This site on TonB, a biopolymer transporter from Pseudomonadaceae, asks a binder to handle opposite charges and hydrophobic surface at once. Its strands offer leucines and backbone groups among lysine and arginine side chains, while a helix sets another leucine among acidic residues.

Target sequence: MVSLRPTFVTPPPAPRYPNTARRRNQQGVVRVEVRLDERGQQLKLTLVRSSGVESLDQAALEAVTTWRFRPEIVDGRAVPSRVEIPIEFALTANR

Starting antibody Fv: VH: QVQLVQSGAEVKKPGASVKVSCKGSGYSFKSHNIHWVRQAPGQRLEWIGEIIPIIGKTYYNQKFKGRVTLTVDISASTAYMELSSLRSEDTAVYYCARTETNLPGGPPIGVWGQGTLVTVSS VL: DVVMTQSPLSLPVTPGEPASISCRSSQSLLNSNGNTDLNWYLQKPGQSPQLLIYGVSNRFSGVPDRFSGSGSGTDFTLKISRVEAEDVGVYYCMQDLLITDTFGQGTKVEIK

Folding the sequences together gives this model.
């Protein structure tokens, strides 16, 4: 099973599928990187891999800015961390 | 061909502001962060900040926070850096540069503009 | 901020001979994903910087295989196996681990 590496404070809201991309049957995976402090606060967001569709990239980045992360724990201590997150846009959600 | 083309050299007096432009071509402008880096004469490269074009989010070197503003005009595929309250030590060549994507590991700064000389003198 | 320290600061070389540049960081550049955030740039005379090596050892597209990078933690090396005249310029290491990217002082490589 492939799972997301990050742990969240609450389940993150799904990115909004752009209407134009939906109408054009555009799909893809956006990969973003989030740098987190020792409290899980977002320090920096970076687009690592574009989906090839600009509206999907925008939707992914906008969604991730709202996500709440738990900090990474190493030897019982919260530490700064970096997570890379695949964000999939598929027109059938269980693929 | 991927290019970043910057505006021309500027001469400014102390206390003024300068706004440098950086036009991207040959790639999807929205899909790559834009960084700004400067180099004073005889000095090392110094990172100023970066912007995510499609959402307008910015990150600044704390040294410049309060004096620098990064913006983009998406329709013109152009990034801007504005530096205010200029002093003589701000004399430098200012570069824009974009991140690379689809590489193993993190997304490094890859393609650079040609640089813009800003001279601050009385 | 992470301090990057290069040595030597000046490196006169003879064409065809190897060159080696050291870079040291004030803290480990290993990130939580297991990658190491150390990059190398060359600024040729009168030009803007160009990316040579990213993630310690990965050559960027178009970079000749005479350039290689190595190191870990806080201690890194750029090697040029056989220096060519076109390799003159100032070499910078750079870290992009935290929010603020920082560069080394530069190593000027020139033909003697």
């Amino acid at each position: 099973m492939v799972s997301l590496r990050p742990t969240f404070v609450t389940p993150p809201p799904a990115p909004r599928y752009p209407n134009t991309a939906r109408r054009r049957n555009q799909q893809g995976v956006v990969r973003v990187e989030v740098r987190l402090d020792e409290r899980g606060q977002q320090l920096k967001l970076t687009l690592v891999r574009s989906s090839g569709v600009e509206s999907l990239d925008q939707a992914a980045l906008e969604a991730v800015t709202t996500w709440r992360f738990r900090p990474e724990i190493v030897d019982g201590r919260a530490v700064p961390s970096r997570v890379e997150i695949p964000i999939e846009f598929a027109l059938t959600a269980n693929r | 061909q991927v290019q970043l083309v910057q505006s021309g050299a500027e001469v400014k007096k102390p206390g003024a502001s300068v706004k440098v432009s950086c036009k991207g071509s040959g790639y999807s402008f929205k899909s790559h962060n834009i960084h700004w880096v400067r180099q004073a004469p005889g000095q090392r490269l110094e990172w100023i900040g970066e912007i995510i074009p499609i959402i307008g989010k910015t990150y600044y070197n704390q040294k410049f926070k309060g004096r620098v503003t990064l913006t983009v005009d998406i329709s013109a595929s152009t990034a801007y850096m504005e530096l205010s309250s200029l002093r003589s030590e701000d004399t430098a060549v200012y570069y824009c540069a974009r991140t690379e994507t689809n590489l193993p590991g993190g997304p490094p700064i890859g393609v650079w503009g040609q640089g813009t000389l800003v001279t601050v003198s009385s | 901020d992470v301090v990057m320290t290069q040595s030597p600061l000046s490196l006169p070389v003879t064409p065809g001979e190897p060159a080696s540049i050291s870079c040291r960081s004030s803290q480990s550049l290993l990130n939580s994903n297991g990658n190491t955030d150390l990059n190398w740039y060359l600024q040729k005379p009168g030009q803007s910087p160009q990316l040579l090596i990213y993630g310690v050892s990965n050559r960027f597209s178009g970079v000749p295989d005479r350039f290689s990078g190595s190191g870990s933690g806080t201690d890194f090396t750029l090697k040029i196996s056989r220096v060519e005249a076109e390799d003159v310029g100032v070499y910078y290491c750079m870290q992009d681990l935290l929010i603020t990217d920082t560069f080394g002082q530069g190593t000027k490589v020139e033909i003697k």

All structures and binding effects here are predictions, not experimental findings. Numbering is sequential along each chain. Binder residues are marked heavy-chain or light-chain, and unmarked residues belong to the target. Each trial mutates the incumbent, the best design so far.

## Trial 1: Y59R and L97F

Heavy-chain Y59R replaces a tyrosine that rests against target K44 and hydrogen-bonds to the L45 backbone. Light-chain L97F changes a residue whose backbone bonds to R35 and R82. Compared with the incumbent, the pair produces roughly equivalent predicted binding and is not kept.

The arginine puts positive charge beside K44, which loses its salt bridge to heavy-chain E50, and the phenylalanine makes little contact. A new bridge from light-chain D37 to R35 may compensate.

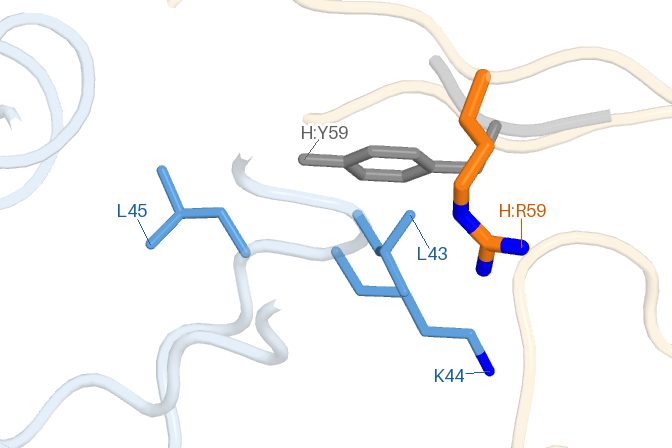
Heavy-chain Y59R is shown with the old side chain gray, the new one orange, and target L43, K44 and L45 blue. In every panel, a dashed line is a polar contact in that particular model; only those that persist from model to model count as bonds in the text.

## Trial 2: S31K and N33D

Heavy-chain S31K replaces a serine that grazes L47, S50 and D57, and light-chain N33D an asparagine that brushes E33 and R82. With both in place, the binder is predicted to underperform the incumbent.

The lysine lies against S50 and the aspartate forms a salt bridge with R82, while heavy-chain I54 loses D57. Charged groups must shed water to enter an interface, and these contacts may not repay that cost.

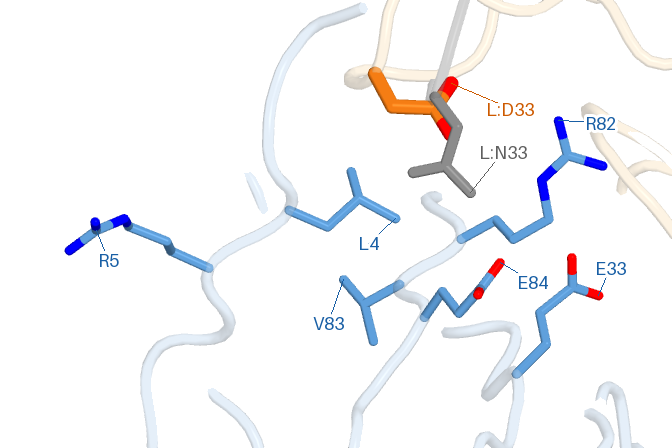
Light-chain N33D appears with target E33, R82, V83 and E84.

## Trial 3: S32T and L98I

Light-chain S32T alters a serine that touches S81 and hydrogen-bonds to the R82 backbone. Light-chain L98I alters a residue whose backbone bonds to R35. The computed effect on binding is a large reduction.

No reliable bound structure emerges, so contacts cannot explain it. Both new side chains branch next to the backbone, which might disturb those hydrogen bonds.

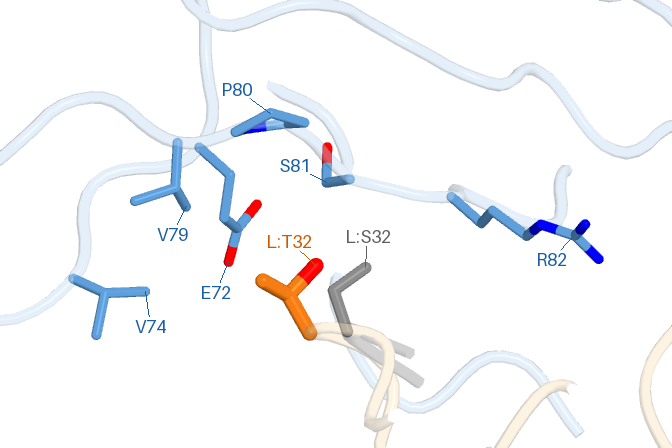
Light-chain S32T is drawn with target E72, S81 and R82.

## Trial 4: S31L and P107S

Heavy-chain S31L replaces the serine grazing L47, S50 and D57, while heavy-chain P107S removes a proline lying against T46 and V48. Predicted binding improves, and both mutations carry forward.

The leucine meets E54 on the helix, and heavy-chain Y59 gains L43. The new serine only skims T46 and V48, and contacts from heavy-chain I54 to D57 and heavy-chain T101 to V48 disappear. Better helix packing or a freer loop could be responsible.

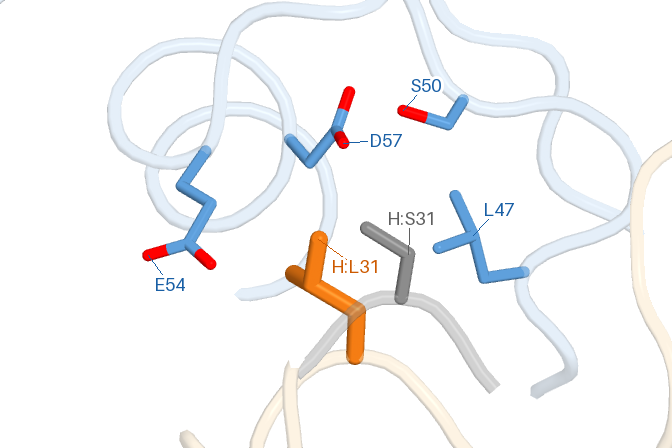
Heavy-chain S31L is shown with target L47, S50, E54 and D57.

## Trial 5: S28D and L98G

Heavy-chain S28D replaces a hydrogen-bond partner of E54, and light-chain L98G strips the side chain from a residue whose backbone bonds to R35. In silico, affinity declines relative to the incumbent.

Both bonds vanish, although light-chain D96 gains a salt bridge to R35. The aspartate is plausibly repelled by E54, and glycine may loosen its loop.

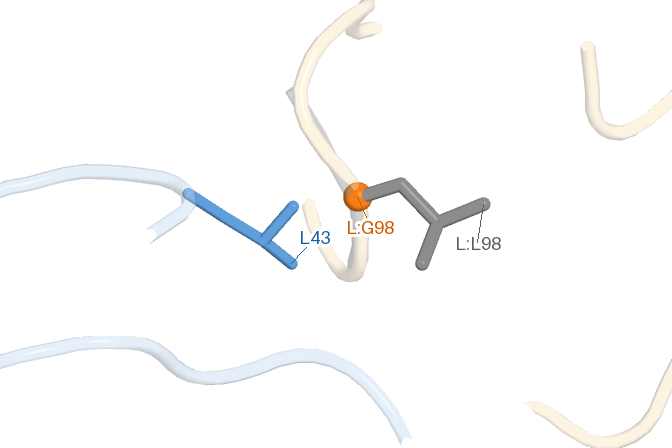
Light-chain L98G appears with target L43, the old binder laid onto the new pose.

## Trial 6: E50Q and N102M

Heavy-chain E50Q neutralizes the salt-bridge partner of K44. Heavy-chain N102M changes a residue that pairs backbone to backbone with V48, touches R49 and bonds to the S50 backbone. Modelled affinity stays about where it was, so the incumbent remains.

Methionine preserves the V48 and R49 interactions. The K44 bridge and some bonds to R82 are lost, perhaps offset as light-chain D96 bridges to R35.

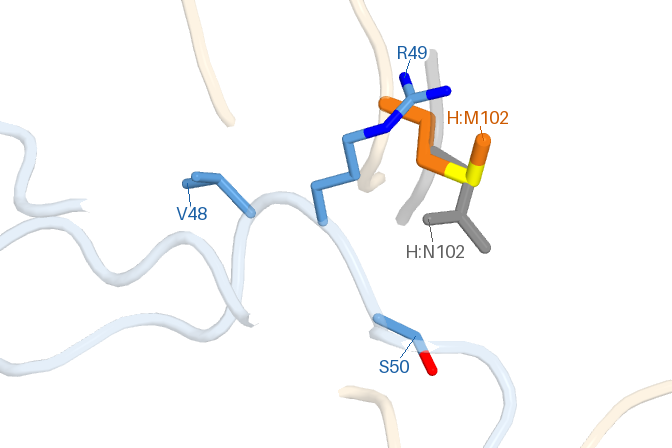
Heavy-chain N102M is drawn with target V48, R49 and S50.

## Trial 7: S107V and L97F

Heavy-chain S107V replaces the serine skimming T46 and V48, and light-chain L97F again changes a backbone partner of R35 and R82. Together they produce predicted binding comparable to the incumbent's, and neither is kept.

Valine restores packing against T46 and V48, while phenylalanine retains only the R82 bond. The gain and loss may cancel, or both may matter little.

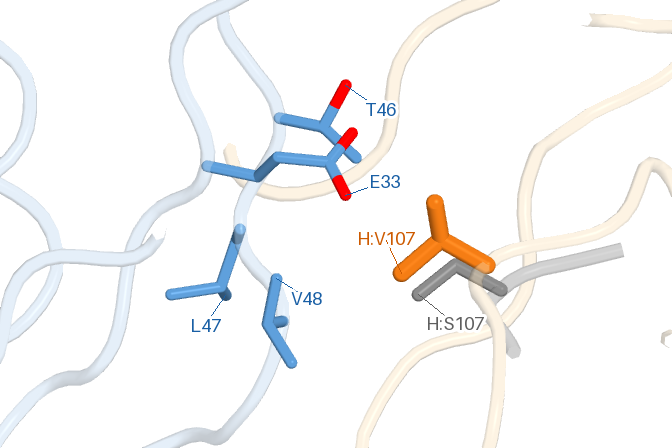
Heavy-chain S107V is shown with target E33, T46, L47 and V48.

## Trial 8: I52Y and N33W

Heavy-chain I52Y enlarges a residue resting on L45, and light-chain N33W enlarges one loosely touching E33 and R82 through E84. In the model, the binder appears to underperform the incumbent.

Yet tyrosine reaches L45, T46, L61 and the L47 backbone, while tryptophan contacts E33 and R82 and bonds to the M1 and R82 backbones. These gains do not explain the decline, though fitting large rings may introduce strain.

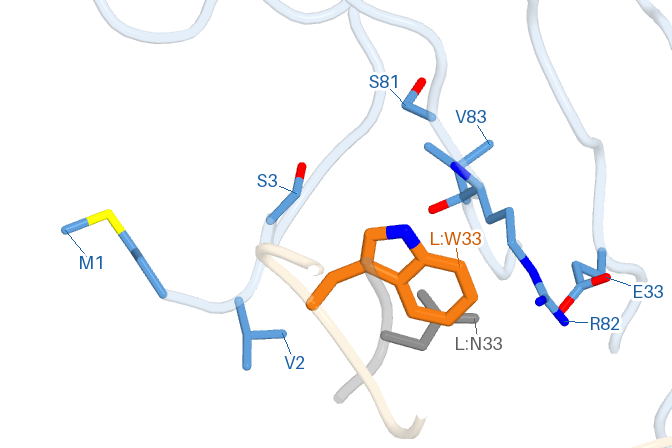
Light-chain N33W appears with target M1, E33 and R82.

## Trial 9: I55N and S107P

Heavy-chain I55N makes a residue lying against E62 polar, and heavy-chain S107P returns proline beside T46 and V48. Predicted binding worsens sharply.

The complex is too uncertain to read contacts from. Since the starting design accommodates this proline, suspicion falls on losing the hydrophobic isoleucine beside the helix, though that mutation is not tested alone.

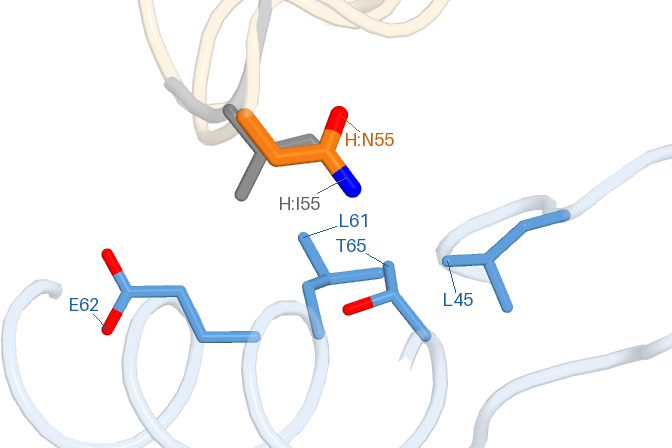
Heavy-chain I55N, laid onto the earlier design's pose, is shown with target L45, L61, E62 and T65.

## Trial 10: L31R and S32V

Heavy-chain L31R replaces the leucine against E54, and light-chain S32V removes the hydroxyl bonded to the R82 backbone. Computed affinity falls steeply.

Arginine engages S50 instead of E54. Valine touches L4, E72 and S81, while light-chain N33 takes up bonding to the R82 backbone. Either mutation could be costly: lysine at the first position and threonine at the second also accompany losses.

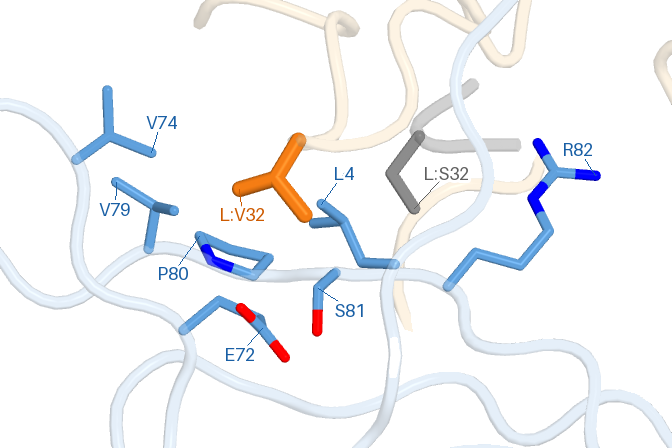
Light-chain S32V is drawn with target L4, E72, S81 and R82.

## Trial 11: I54P and N102F

Heavy-chain I54P replaces a residue covering Q58 and L61, and heavy-chain N102F changes the partner of V48, R49 and S50. The predicted effect is a reduction in binding.

Proline keeps only L61. Phenylalanine lies against V48 and R49 but lacks the backbone pairing that methionine preserves, a plausible cause alongside proline's rigidity.

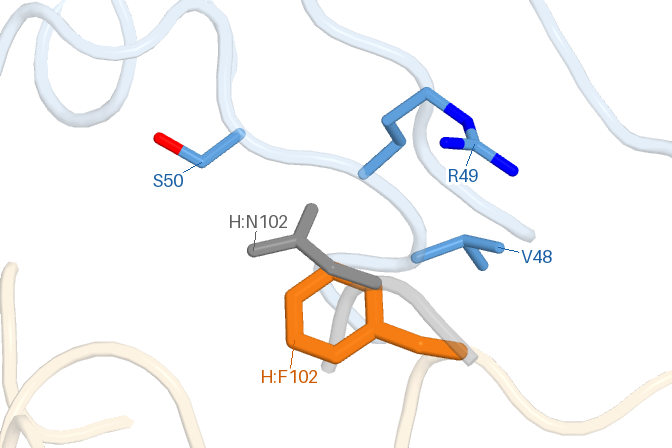
Heavy-chain N102F appears with target V48, R49 and S50.

## Trial 12: I54T and S107L

Heavy-chain I54T changes the same isoleucine on Q58 and L61, while heavy-chain S107L enlarges the serine near T46 and V48. Modelled binding roughly holds, and the incumbent stays.

Leucine contacts E33 and T46. Threonine, like proline, keeps only L61, suggesting that losing Q58 need not be costly in itself.

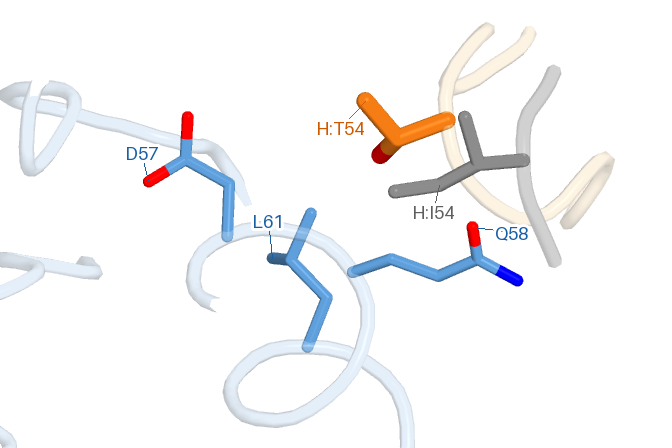
Heavy-chain I54T is shown with target D57, Q58 and L61.

## Trial 13: G56L and E100Q

Heavy-chain G56L and heavy-chain E100Q both change residues with no lasting target contact. In silico, affinity improves over the incumbent, and both carry forward.

Neither new residue holds the target either, so the effect is probably indirect, through loop shape or charge. Heavy-chain L31 gains Q58 and L61, heavy-chain I52 shifts from L45 to K44, and heavy-chain K30 loses its salt bridge to E54.

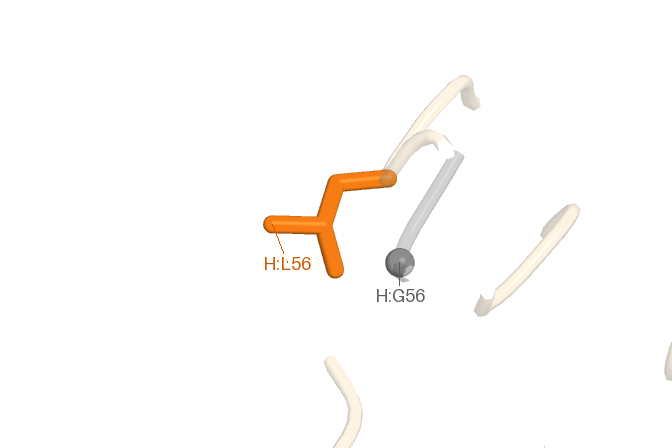
Heavy-chain G56L is shown with no target residue near enough to draw.

## Trial 14: K57D and I99D

Heavy-chain K57D reverses the charge of a residue brushing L43, and light-chain I99D replaces an isoleucine resting on K44. Expected affinity falls greatly.

Neither aspartate pairs with K44: the first has no stable contact, and the second only grazes L43. Placing unpaired acids near a leucine probably costs hydration as well as packing.

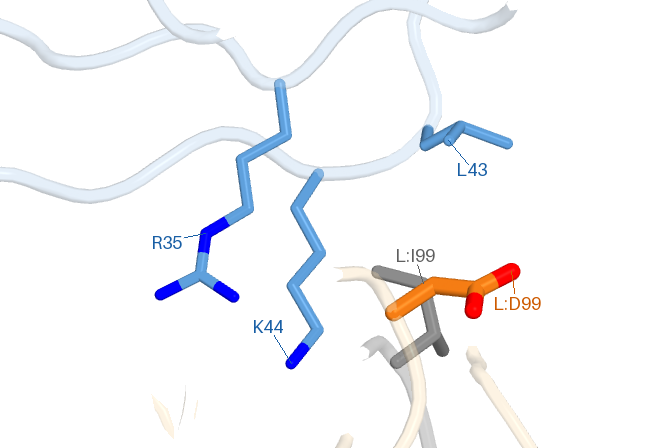
Light-chain I99D is drawn with target R35, L43 and K44.

## Trial 15: Y59F and L98Q

Heavy-chain Y59F removes the hydroxyl from a tyrosine that now touches L43 and bonds to its backbone. Light-chain L98Q replaces a leucine now in faint contact with R35. The pair produces tighter predicted binding and becomes the incumbent.

Phenylalanine covers L43 and K44, and heavy-chain K57 bonds to the Q42 and L43 backbones, although light-chain I99 loses K44. Removing the hydroxyl may admit the lysine. The glutamine still hardly reaches R35, but could contribute indirectly.

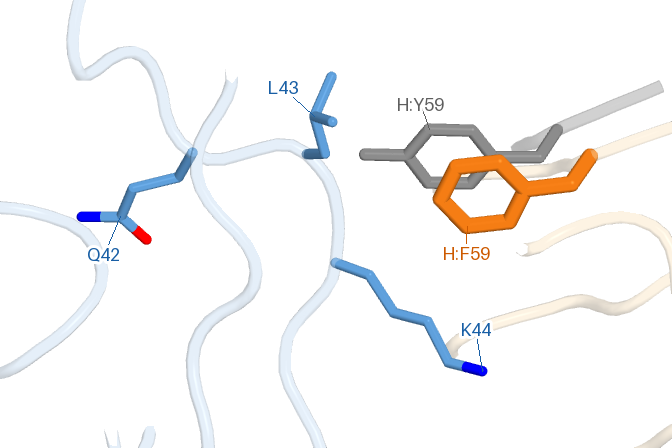
Heavy-chain Y59F appears with target Q42, L43 and K44.

## What the target wants

The best design carries heavy-chain S31L, G56L, Y59F, E100Q and P107S with light-chain L98Q. It is predicted to bind far better than the start, through a confidently modelled interface.

Final sequence: VH: QVQLVQSGAEVKKPGASVKVSCKGSGYSFKLHNIHWVRQAPGQRLEWIGEIIPIILKTFYNQKFKGRVTLTVDISASTAYMELSSLRSEDTAVYYCARTQTNLPGGSPIGVWGQGTLVTVSS VL: DVVMTQSPLSLPVTPGEPASISCRSSQSLLNSNGNTDLNWYLQKPGQSPQLLIYGVSNRFSGVPDRFSGSGSGTDFTLKISRVEAEDVGVYYCMQDLQITDTFGQGTKVEIK

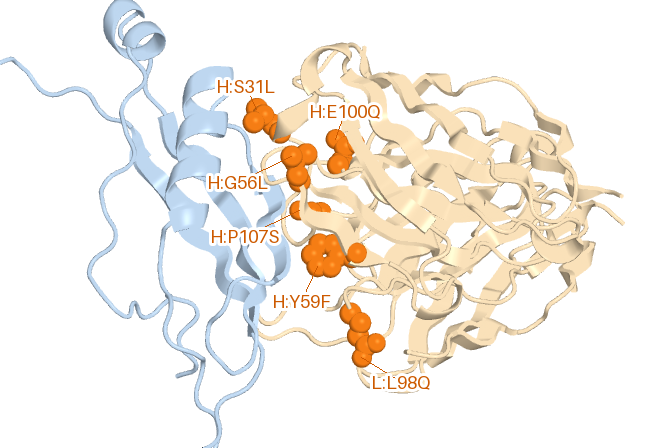
The final complex shows the target pale blue, the binder pale orange and the mutated side chains as orange spheres.

At the target's helix, the predictions favor hydrophobic cover: heavy-chain L31 across E54, D57, Q58 and L61, and heavy-chain I54 on L61, with the small, neutral heavy-chain S28 bonding to E54. Around L43 and K44, they favor nonpolar heavy-chain F59 and light-chain I99, with heavy-chain K57 donating hydrogen bonds to the target backbone.

They also favor preserving the backbone pairing of heavy-chain N102 with V48, the hydroxyl of light-chain S32 at R82, and the backbone bonds of light-chain D96 and light-chain L97 to R35. Light-chain D37 and heavy-chain E50 supply acids for R82 and K44, though the latter bridge seems replaceable. Heavy-chain position 107 appears tolerant.

Because mutations come in pairs, individual blame remains an inference. Still, the predictions argue against positive charge at heavy-chain 31, asparagine at heavy-chain 55, branching at light-chain 32, and large rings at heavy-chain 52 and light-chain 33. Above all, they discourage adding acids simply because the target has basic residues nearby: every trial introducing aspartate lowers predicted binding.